The site on Glutaredoxin 1 from Pseudomonadota posed a problem of mixed chemistry. Nonpolar side chains, which are favorable to bury, lay among charged and polar groups, which are costly to take out of water unless they find new partners. One patch combined the target's P11, F12, A65 and A69 with Q15 and Q66. Another placed I32, L42, I43 and M50 near R39, H47, R48 and T49.

Target sequence: MITVYTKDFCPFCVQAKKQLDTMGFEYKEINIEADAKTRNWLIEQGHRTMPQIYHNGKLLVEGGAQGLAKLTEDEIRTLTGEFDFDISMKL

Starting nanobody: QVQLQESGGGLVQPGGSLRLSCAASGSSISNYDLGWYRQDPGKGRELVALINDGGFAIYAGSVKGRFTISRDNAKNTVYLEMSSLKPEDTAVYYCNAETNDFPGPYLEFWGQGTQVTVSS

The predicted pose of the binder on its target:
């Protein structure tokens, strides 16, 4: 499951979600503005910007929306293991 | 804090081009997301283009392919190159700088705006 962490008033968050929608990926969105525990957890991971994109509790890509924009549809499918059920390909 | 001043607006015919500039002072722009917004009278401001501190740019759908945002951190300046201008691009264009550090406080700074009019 892809998770997109967002905040209010975040055009780069909108861009990342639009990319995933256009490519046909399912994801859940977690807006950190109302969830201090999640916000603090993201700070502890070293993140400074939104969005951040995770898959099954691990970072999918460095660089948020910019990093996601560099990935092709096939690269995202490989990182999420949608072709072969091998979750270790996430590395 | 950051002070922003736009220039380069004016009257242009449909299909024409303009380059907007936004000179920043008071602080370096290198740590900010920089943007251009536009507004018709009586309406809210809409995003035209935004560029992050790493140079990644996004655009409103209505201007994609026609407008290009860029930043020159050494000159403390952000630009909007506008081409293939249409009457619906007529608006006051505002330069914007926003903090890009979500653990820190959200701060935003705005210029005074520059008028772009696309008309025959």
């Amino acid at each position: 499951m892809i998770t997109v962490y967002t905040k209010d008033f975040c055009p780069f968050c909108v861009q990342a979600k639009k990319q995933l929608d256009t490519m046909g990926f399912e994801y859940k969105e977690i807006n950190i503005e109302a969830d201090a525990k999640t916000r603090n957890w993201l700070i502890e991971q070293g993140h400074r910007t939104m969005p951040q994109i995770y898959h099954n509790g691990k970072l999918l890509v460095e660089g948020g929306a910019q990093g996601l924009a560099k990935l092709t549809e096939d690269e995202i499918r490989t990182l999420t293991g949608e072709f072969d059920f091998d979750i270790s390909m996430k590395l | 804090q950051v002070q922003l001043q736009e220039s380069g607006g004016g009257l242009v015919q449909p299909g024409g081009s303009l380059r907007l500039s936004c000179a920043a002072s008071g602080s370096s722009i290198s740590n900010y997301d920089l943007g251009w917004y536009r507004q018709d009278p009586g309406k809210g401001r809409e995003l035209v283009a935004l560029i992050n501190d790493g140079g990644f740019a996004i655009y409103a759908g209505s201007v994609k392919g026609r407008f290009t945002i860029s930043r020159d951190n050494a000159k403390n300046t952000v630009y909007l190159e506008m081409s293939s201008l249409k009457p619906e691009d007529t608006a006051v264009y505002y330069c914007n700088a926003e903090t890009n550090d979500f653990p820190g406080p959200y701060l935003e700074f705005w210029g005074q705006g520059t008028q772009v009019t696309v008309s025959s």

Residues are numbered sequentially along each chain, not by an antibody scheme. All structures and outcomes described here were computed, and none was measured.

In the starting model, the nanobody's CDR2 covered the first patch with L50, N52, F56 and I58, while CDR3 reached the second with F102 and P103. Each step made one mutation in the parent, meaning the best design up to that point, and was compared with it.

## Step 1: P103V

The binder's P103, in CDR3, lay against the target's I43 and R48, and its backbone accepted a hydrogen bond from R39. With valine in its place the design ranked higher, and it became the new parent.

V103 still touched I43 and R48, although the bond to R39 was absent from this model. Nearby, the binder's D101 gained contact with R48, while F102 lost contact with the target's L42. Proline's ring restricts the backbone, so removing it may have let the loop settle more comfortably.

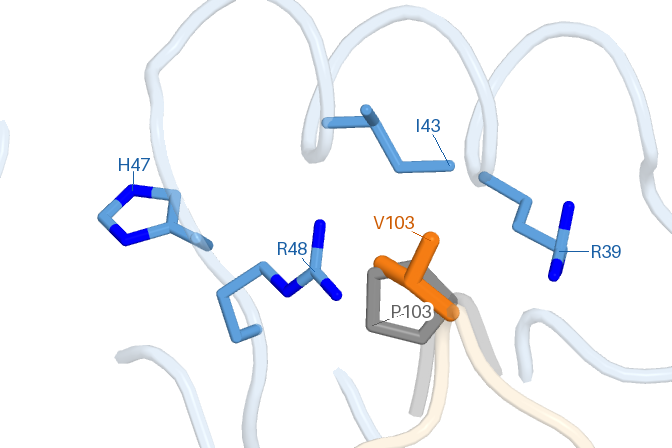
P103V near the target's R39, I43, H47 and R48, with the old side chain in gray, the new one in orange and target residues in blue. Throughout, dashed lines are the polar contacts of just the one model drawn; the discussion ignores those that don't recur across predictions.

## Step 2: F102L

F102 of CDR3 touched the target's I32, R39, I43, H47, R48, T49 and M50, and its backbone formed hydrogen bonds with R39 and the backbone of R48. Replacing it with leucine was expected to hurt, so the parent stayed.

L102 kept those bonds but packed against only I32, I43, R48 and M50. Leucine is hydrophobic too, but it probably could not fill the space as a broad, flat ring did. A hydrogen bond between the binder's N52 and the target's Q66 also disappeared.

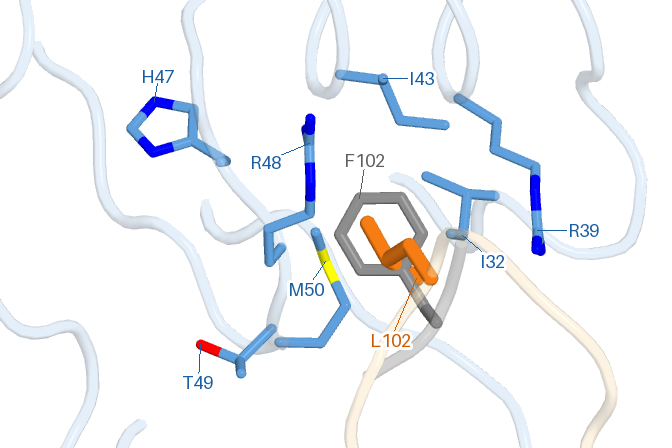
F102L with the target's I32, R39, I43, H47, R48, T49 and M50.

## Step 3: I51V

The binder's I51, in CDR2, only grazed the target's F12. Shortening it to valine left the ranking about the same, and the mutation was not kept. V51 was similarly marginal, which suggested that the missing methylene group had contributed little to the interface.

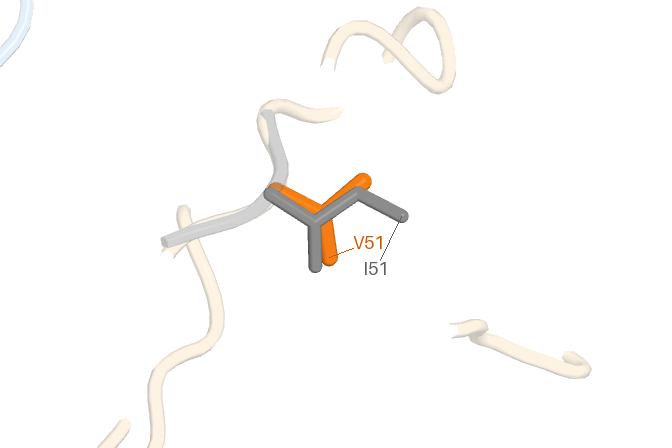
I51V, with no target residue close enough to be drawn.

## Step 4: I58L

I58 of CDR2 rested on the target's P11, F12 and Q15. Its isomer leucine ranked about level with the parent, which was retained.

L58 reached the same residues, so this surface seemed indifferent to where the side chain branched. The bond from the binder's N52 to the target's Q66 was lost here too, with no evident cost.

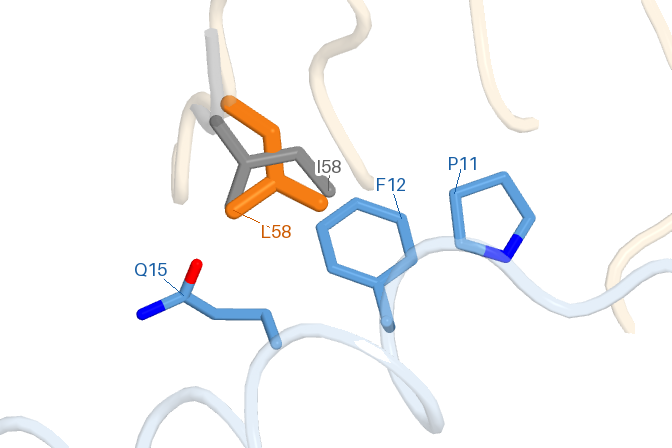
I58L beside the target's P11, F12 and Q15.

## Step 5: F102Y

Tyrosine added a hydroxyl to the binder's F102, the ring surrounded by the target's I32, I43, M50 and their neighbors. This was expected neither to help nor to hurt, and phenylalanine stayed.

Y102 preserved the packing and the backbone bonds, and it gained a hydrogen bond to the backbone of the target's H47. A hydroxyl gives up bonds to water on entering an interface, so the new bond may simply have repaid that cost.

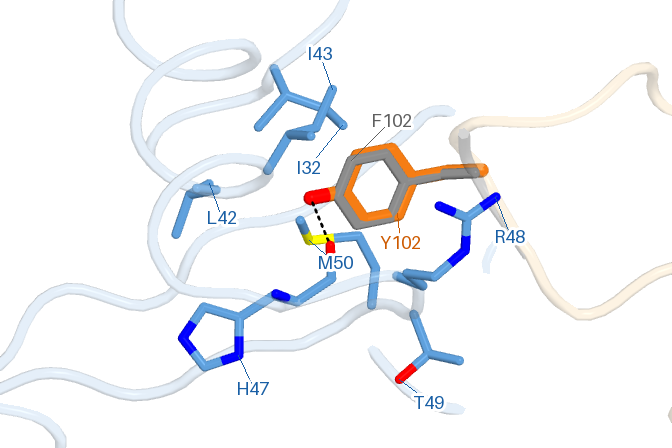
F102Y among the target's I32, L42, I43, H47, R48, T49 and M50.

## Step 6: F56N

In CDR2, F56 spread across the target's F12, A65, Q66 and A69. Asparagine at this position ranked far worse and was discarded.

N56 formed a hydrogen bond to Q15 and touched Q66, but it no longer covered F12 or the alanines. Elsewhere, the binder's N100 gained contact with the target's T49, and the bond from N52 to Q66 was lost. A small amide was probably a poor exchange for a ring that had shielded nonpolar surface from water.

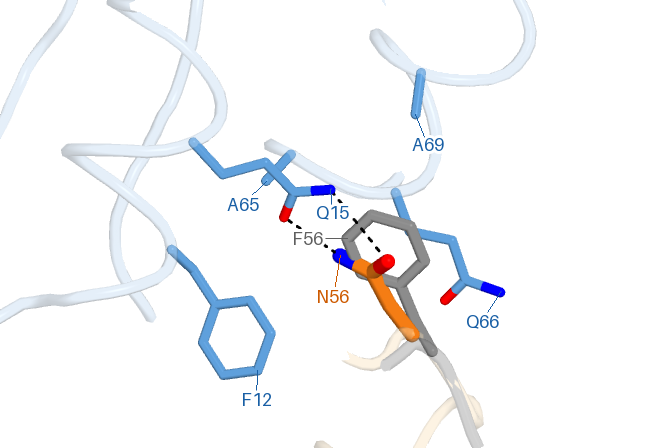
F56N with the target's F12, Q15, A65, Q66 and A69.

## Step 7: N100A

The binder's N100, in CDR3, barely reached the target's R48 and T49. Trimming it to alanine made no appreciable difference to the ranking, and the parent stood.

A100 remained at the fringe of the same residues, so the amide appeared dispensable. The bond between the binder's N52 and the target's Q66 again vanished without a clear penalty.

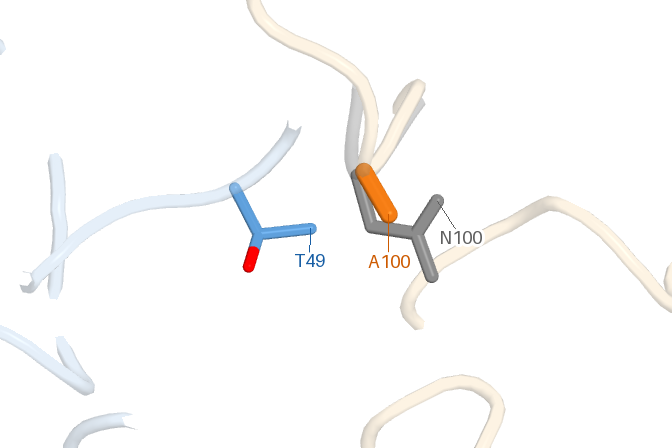
N100A near the target's T49.

## Step 8: F56Q

Glutamine, a longer amide than asparagine, replaced the binder's F56 over the target's F12, A65, Q66 and A69. The design ranked far lower than the parent and was set aside.

Q56 touched F12, A65 and Q66 and formed a hydrogen bond to the backbone of Q66. Contact with A69 was lost, as was the bond from the binder's N52 to Q66. Reaching much the same residues was not enough, probably because a flexible polar chain could not match the nonpolar face of a ring.

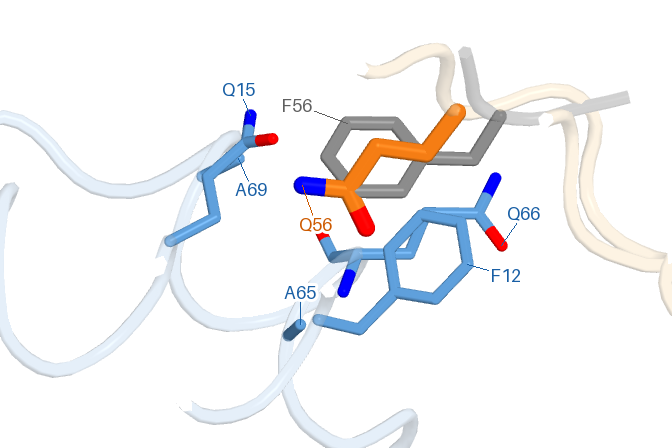
F56Q with the target's F12, Q15, A65, Q66 and A69.

## Step 9: D101E

D101 of CDR3 lay against the target's R48 and, in this comparison, formed a salt bridge with it. Lengthening it to glutamate gave much the same ranking, so aspartate remained.

E101 kept both the contact and the salt bridge. Arginine is long and flexible, and it could presumably meet a carboxylate at either distance.

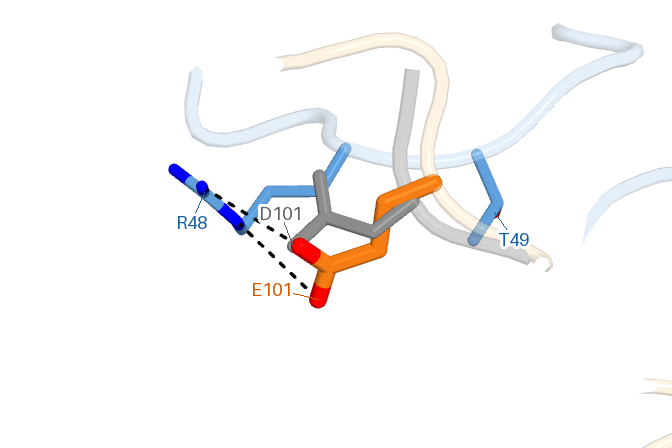
D101E beside the target's R48 and T49.

## Step 10: N100Q

The binder's N100, at the edge of the target's R48 and T49, was extended to glutamine. No clear benefit or harm was predicted, and the mutation was dropped.

Q100 made firmer contact with T49. Taken with the alanine result, this suggested that a little more or less contact at this spot mattered little.

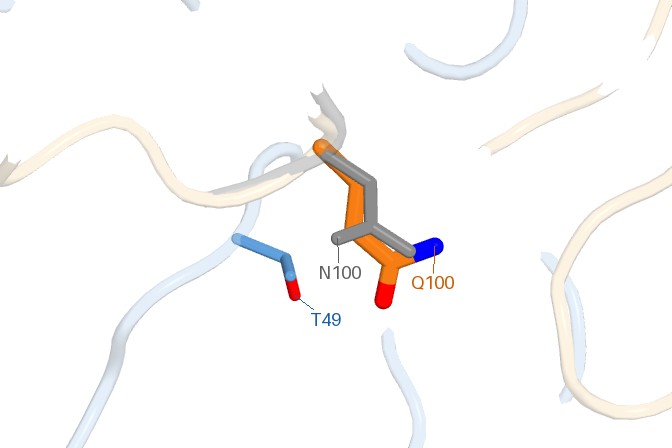
N100Q next to the target's T49.

## Step 11: V103G

Glycine removed the side chain of the binder's V103, which had lain on the target's I43 and R48. The variant ranked alongside the parent, and valine was retained.

G103 only brushed R39, I43 and R48. The binder's F102 regained the target's L42 and N100 met T49, while N52 lost its bond to Q66. Neighboring contacts may have compensated for the missing side chain. The result also fitted the idea that step 1 owed more to losing proline than to gaining valine.

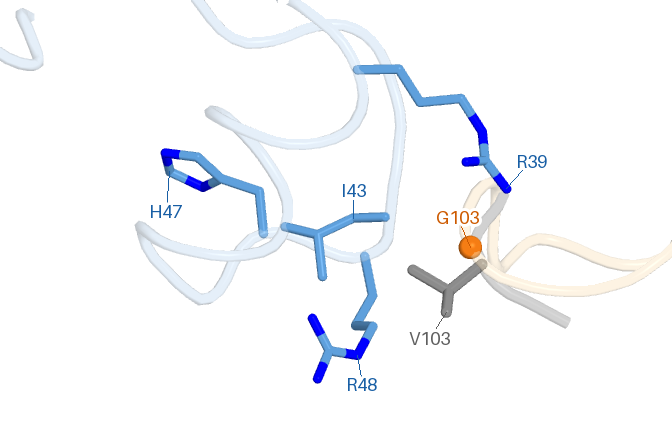
V103G near the target's R39, I43, H47 and R48.

## Step 12: Y106R

Farther along CDR3, Y106 had no consistent contact with the target. The mutation to arginine was expected to help, and this design took over as the parent.

R106 packed against the target's F9, a loop residue that the starting interface had left unused. Arginine has a long reach, and its flat, charged end can lie favorably on an aromatic ring. Such a cation–π interaction was a plausible explanation, although contact alone did not establish it.

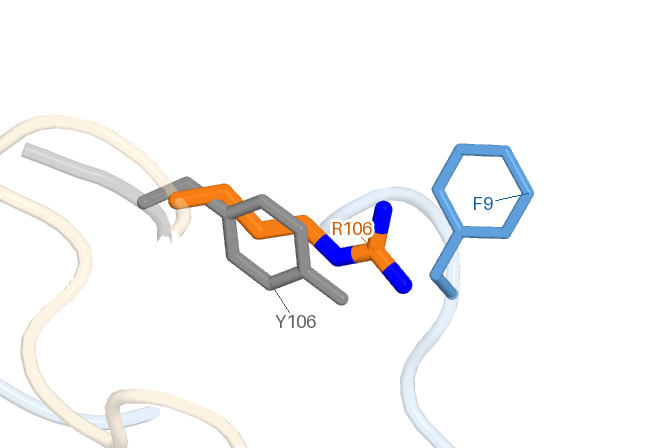
Y106R with the target's F9.

## Step 13: N100A

Alanine was tried at the binder's N100 again, now with R106 present. The asparagine still made only glancing contact with the target's R48 and T49. The ranking hardly moved, and the parent was unchanged.

A100 was equally peripheral, so the new arginine had apparently not made this position more important.

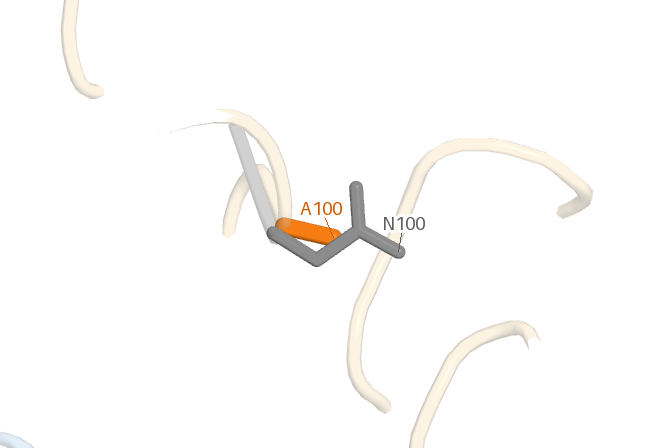
N100A in the design carrying R106, with no target residue close enough to be drawn.

## Step 14: D101W

The binder's D101, lying against the target's R48, was exchanged for tryptophan. That design ranked worse and was not carried forward.

W101 also touched R48, but its large ring found no additional partner. Since glutamate had been tolerated, the likely cost was the loss of a negative charge beside the arginine, though bulk may also have mattered. The salt bridge did not appear consistently in the models, so this explanation remained tentative.

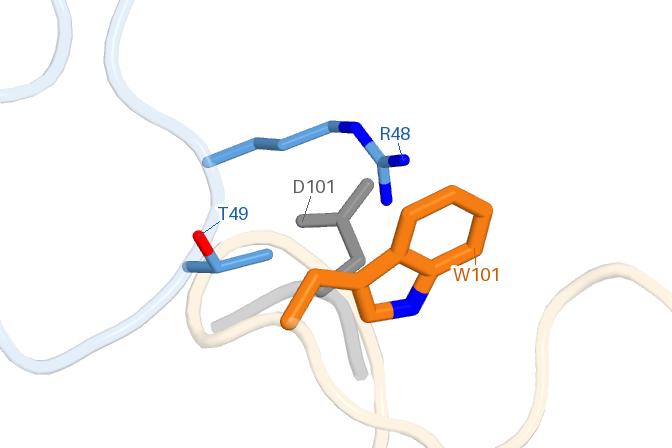
D101W beside the target's R48 and T49.

## Step 15: D33N

In CDR1, D33 made only slight contact with the target's F12. Asparagine, similar in shape but uncharged, ranked about equally and was not adopted. N33 was just as marginal a contact, and the charge seemed to matter little here.

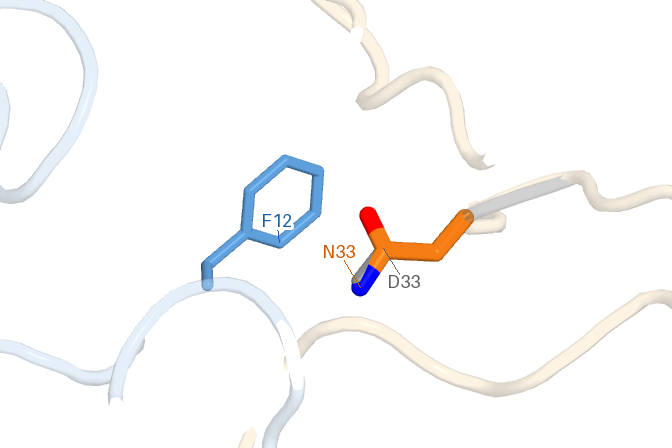
D33N near the target's F12.

## Step 16: E108N

E108 of CDR3 made no lasting contact with the target. Changing it to asparagine had a roughly neutral predicted effect, so glutamate stayed. N108 did not engage the target either, which probably explained why a change in both length and charge did so little.

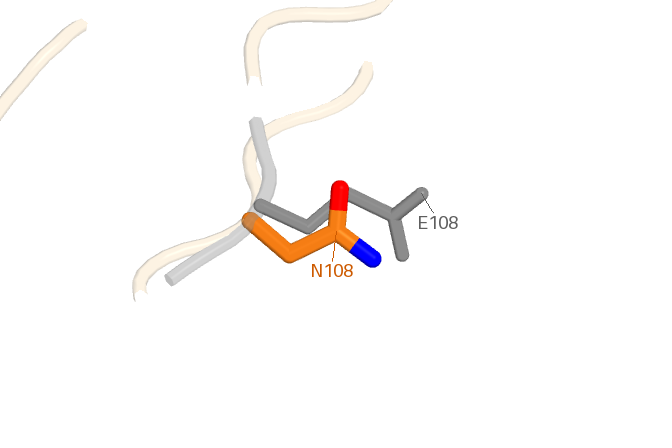
E108N, with no target residue close enough to be drawn.

## Step 17: F56G

Glycine stripped the ring from the binder's F56, which had covered the target's F12, A65, Q66 and A69. The design ranked lower, and phenylalanine was kept.

G56 offered only a backbone hydrogen bond to Q66, and the binder's framework residue L47 lost contact with the target's P11. As with the amides, the loss of nonpolar packing was the likely cause. The contacts did not explain why this drop was smaller, and the parent differed from that of steps 6 and 8.

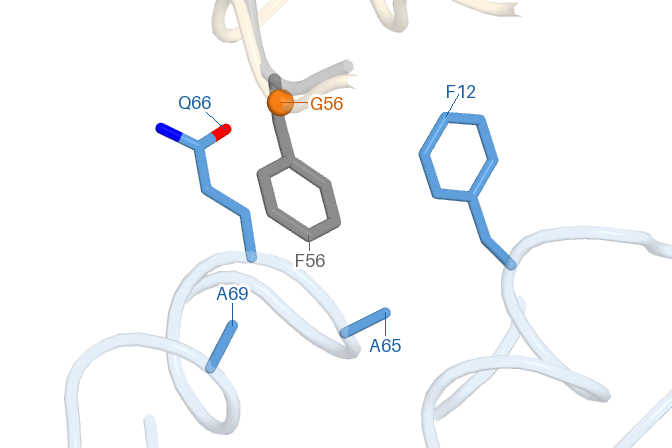
F56G with the target's F12, A65, Q66 and A69.

## Step 18: F102S

Serine replaced the binder's F102, whose contacts ran from the target's I32 and I43 to M50. This mutation was expected to hurt and was left out.

S102 kept the backbone bond with R48, formed new hydrogen bonds to K7 and the backbone of M50, and touched K7, T49 and M50. It lost I32, R39, I43 and H47. The new polar bonds apparently could not make up for vacating the space that the ring had filled.

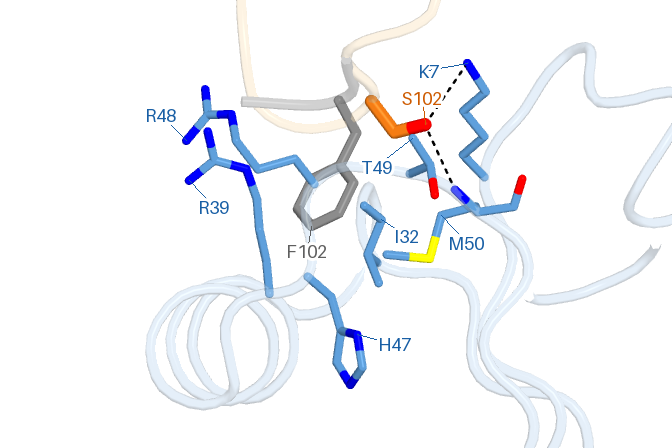
F102S with the target's K7, I32, R39, H47, R48, T49 and M50.

## The design and its lessons

The best design overall carried P103V/Y106R: QVQLQESGGGLVQPGGSLRLSCAASGSSISNYDLGWYRQDPGKGRELVALINDGGFAIYAGSVKGRFTISRDNAKNTVYLEMSSLKPEDTAVYYCNAETNDFVGPRLEFWGQGTQVTVSS

It ranked far higher than the starting nanobody, and its predicted interface was moderately confident. In this model the backbone of V103 did form a hydrogen bond to the target's R39, so the loss seen in step 1 was not a fixed consequence of valine.

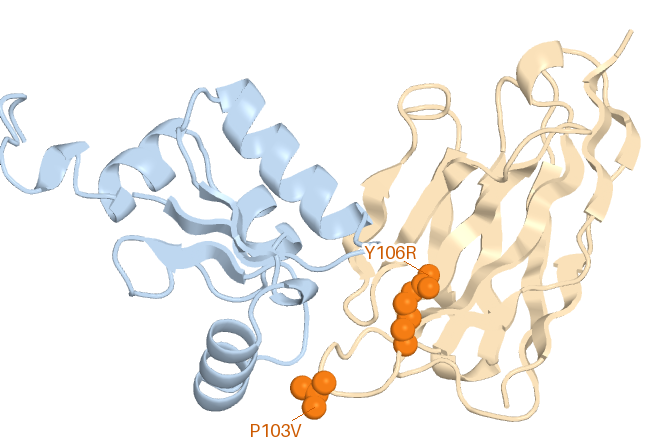
The whole final complex, with the target in pale blue, the binder in pale orange and the side chains that differ from the start as orange spheres.

Above all, the predictions favored aromatic side chains at binder positions 56 and 102. F56 covered the target's F12, A65, Q66 and A69. Phenylalanine or tyrosine at 102 fitted among I32, I43, M50 and their neighbors, with backbone bonds to R39 and R48. Beside F56, isoleucine or leucine at 58 suited P11, F12 and Q15. The binder's L47, L50 and N52 also lay on this patch, but they were never varied.

Around these anchors, the predictions favored arginine at 106 against the target's F9, valine or glycine rather than proline at 103, and tentatively an acidic side chain at 101 beside R48. Positions 33, 51, 100 and 108 were indifferent to the mutations tried. The changes to avoid were tryptophan at 101, an amide or glycine at 56, and leucine or serine at 102. At those two anchors, no new hydrogen bond was predicted to compensate for losing the ring.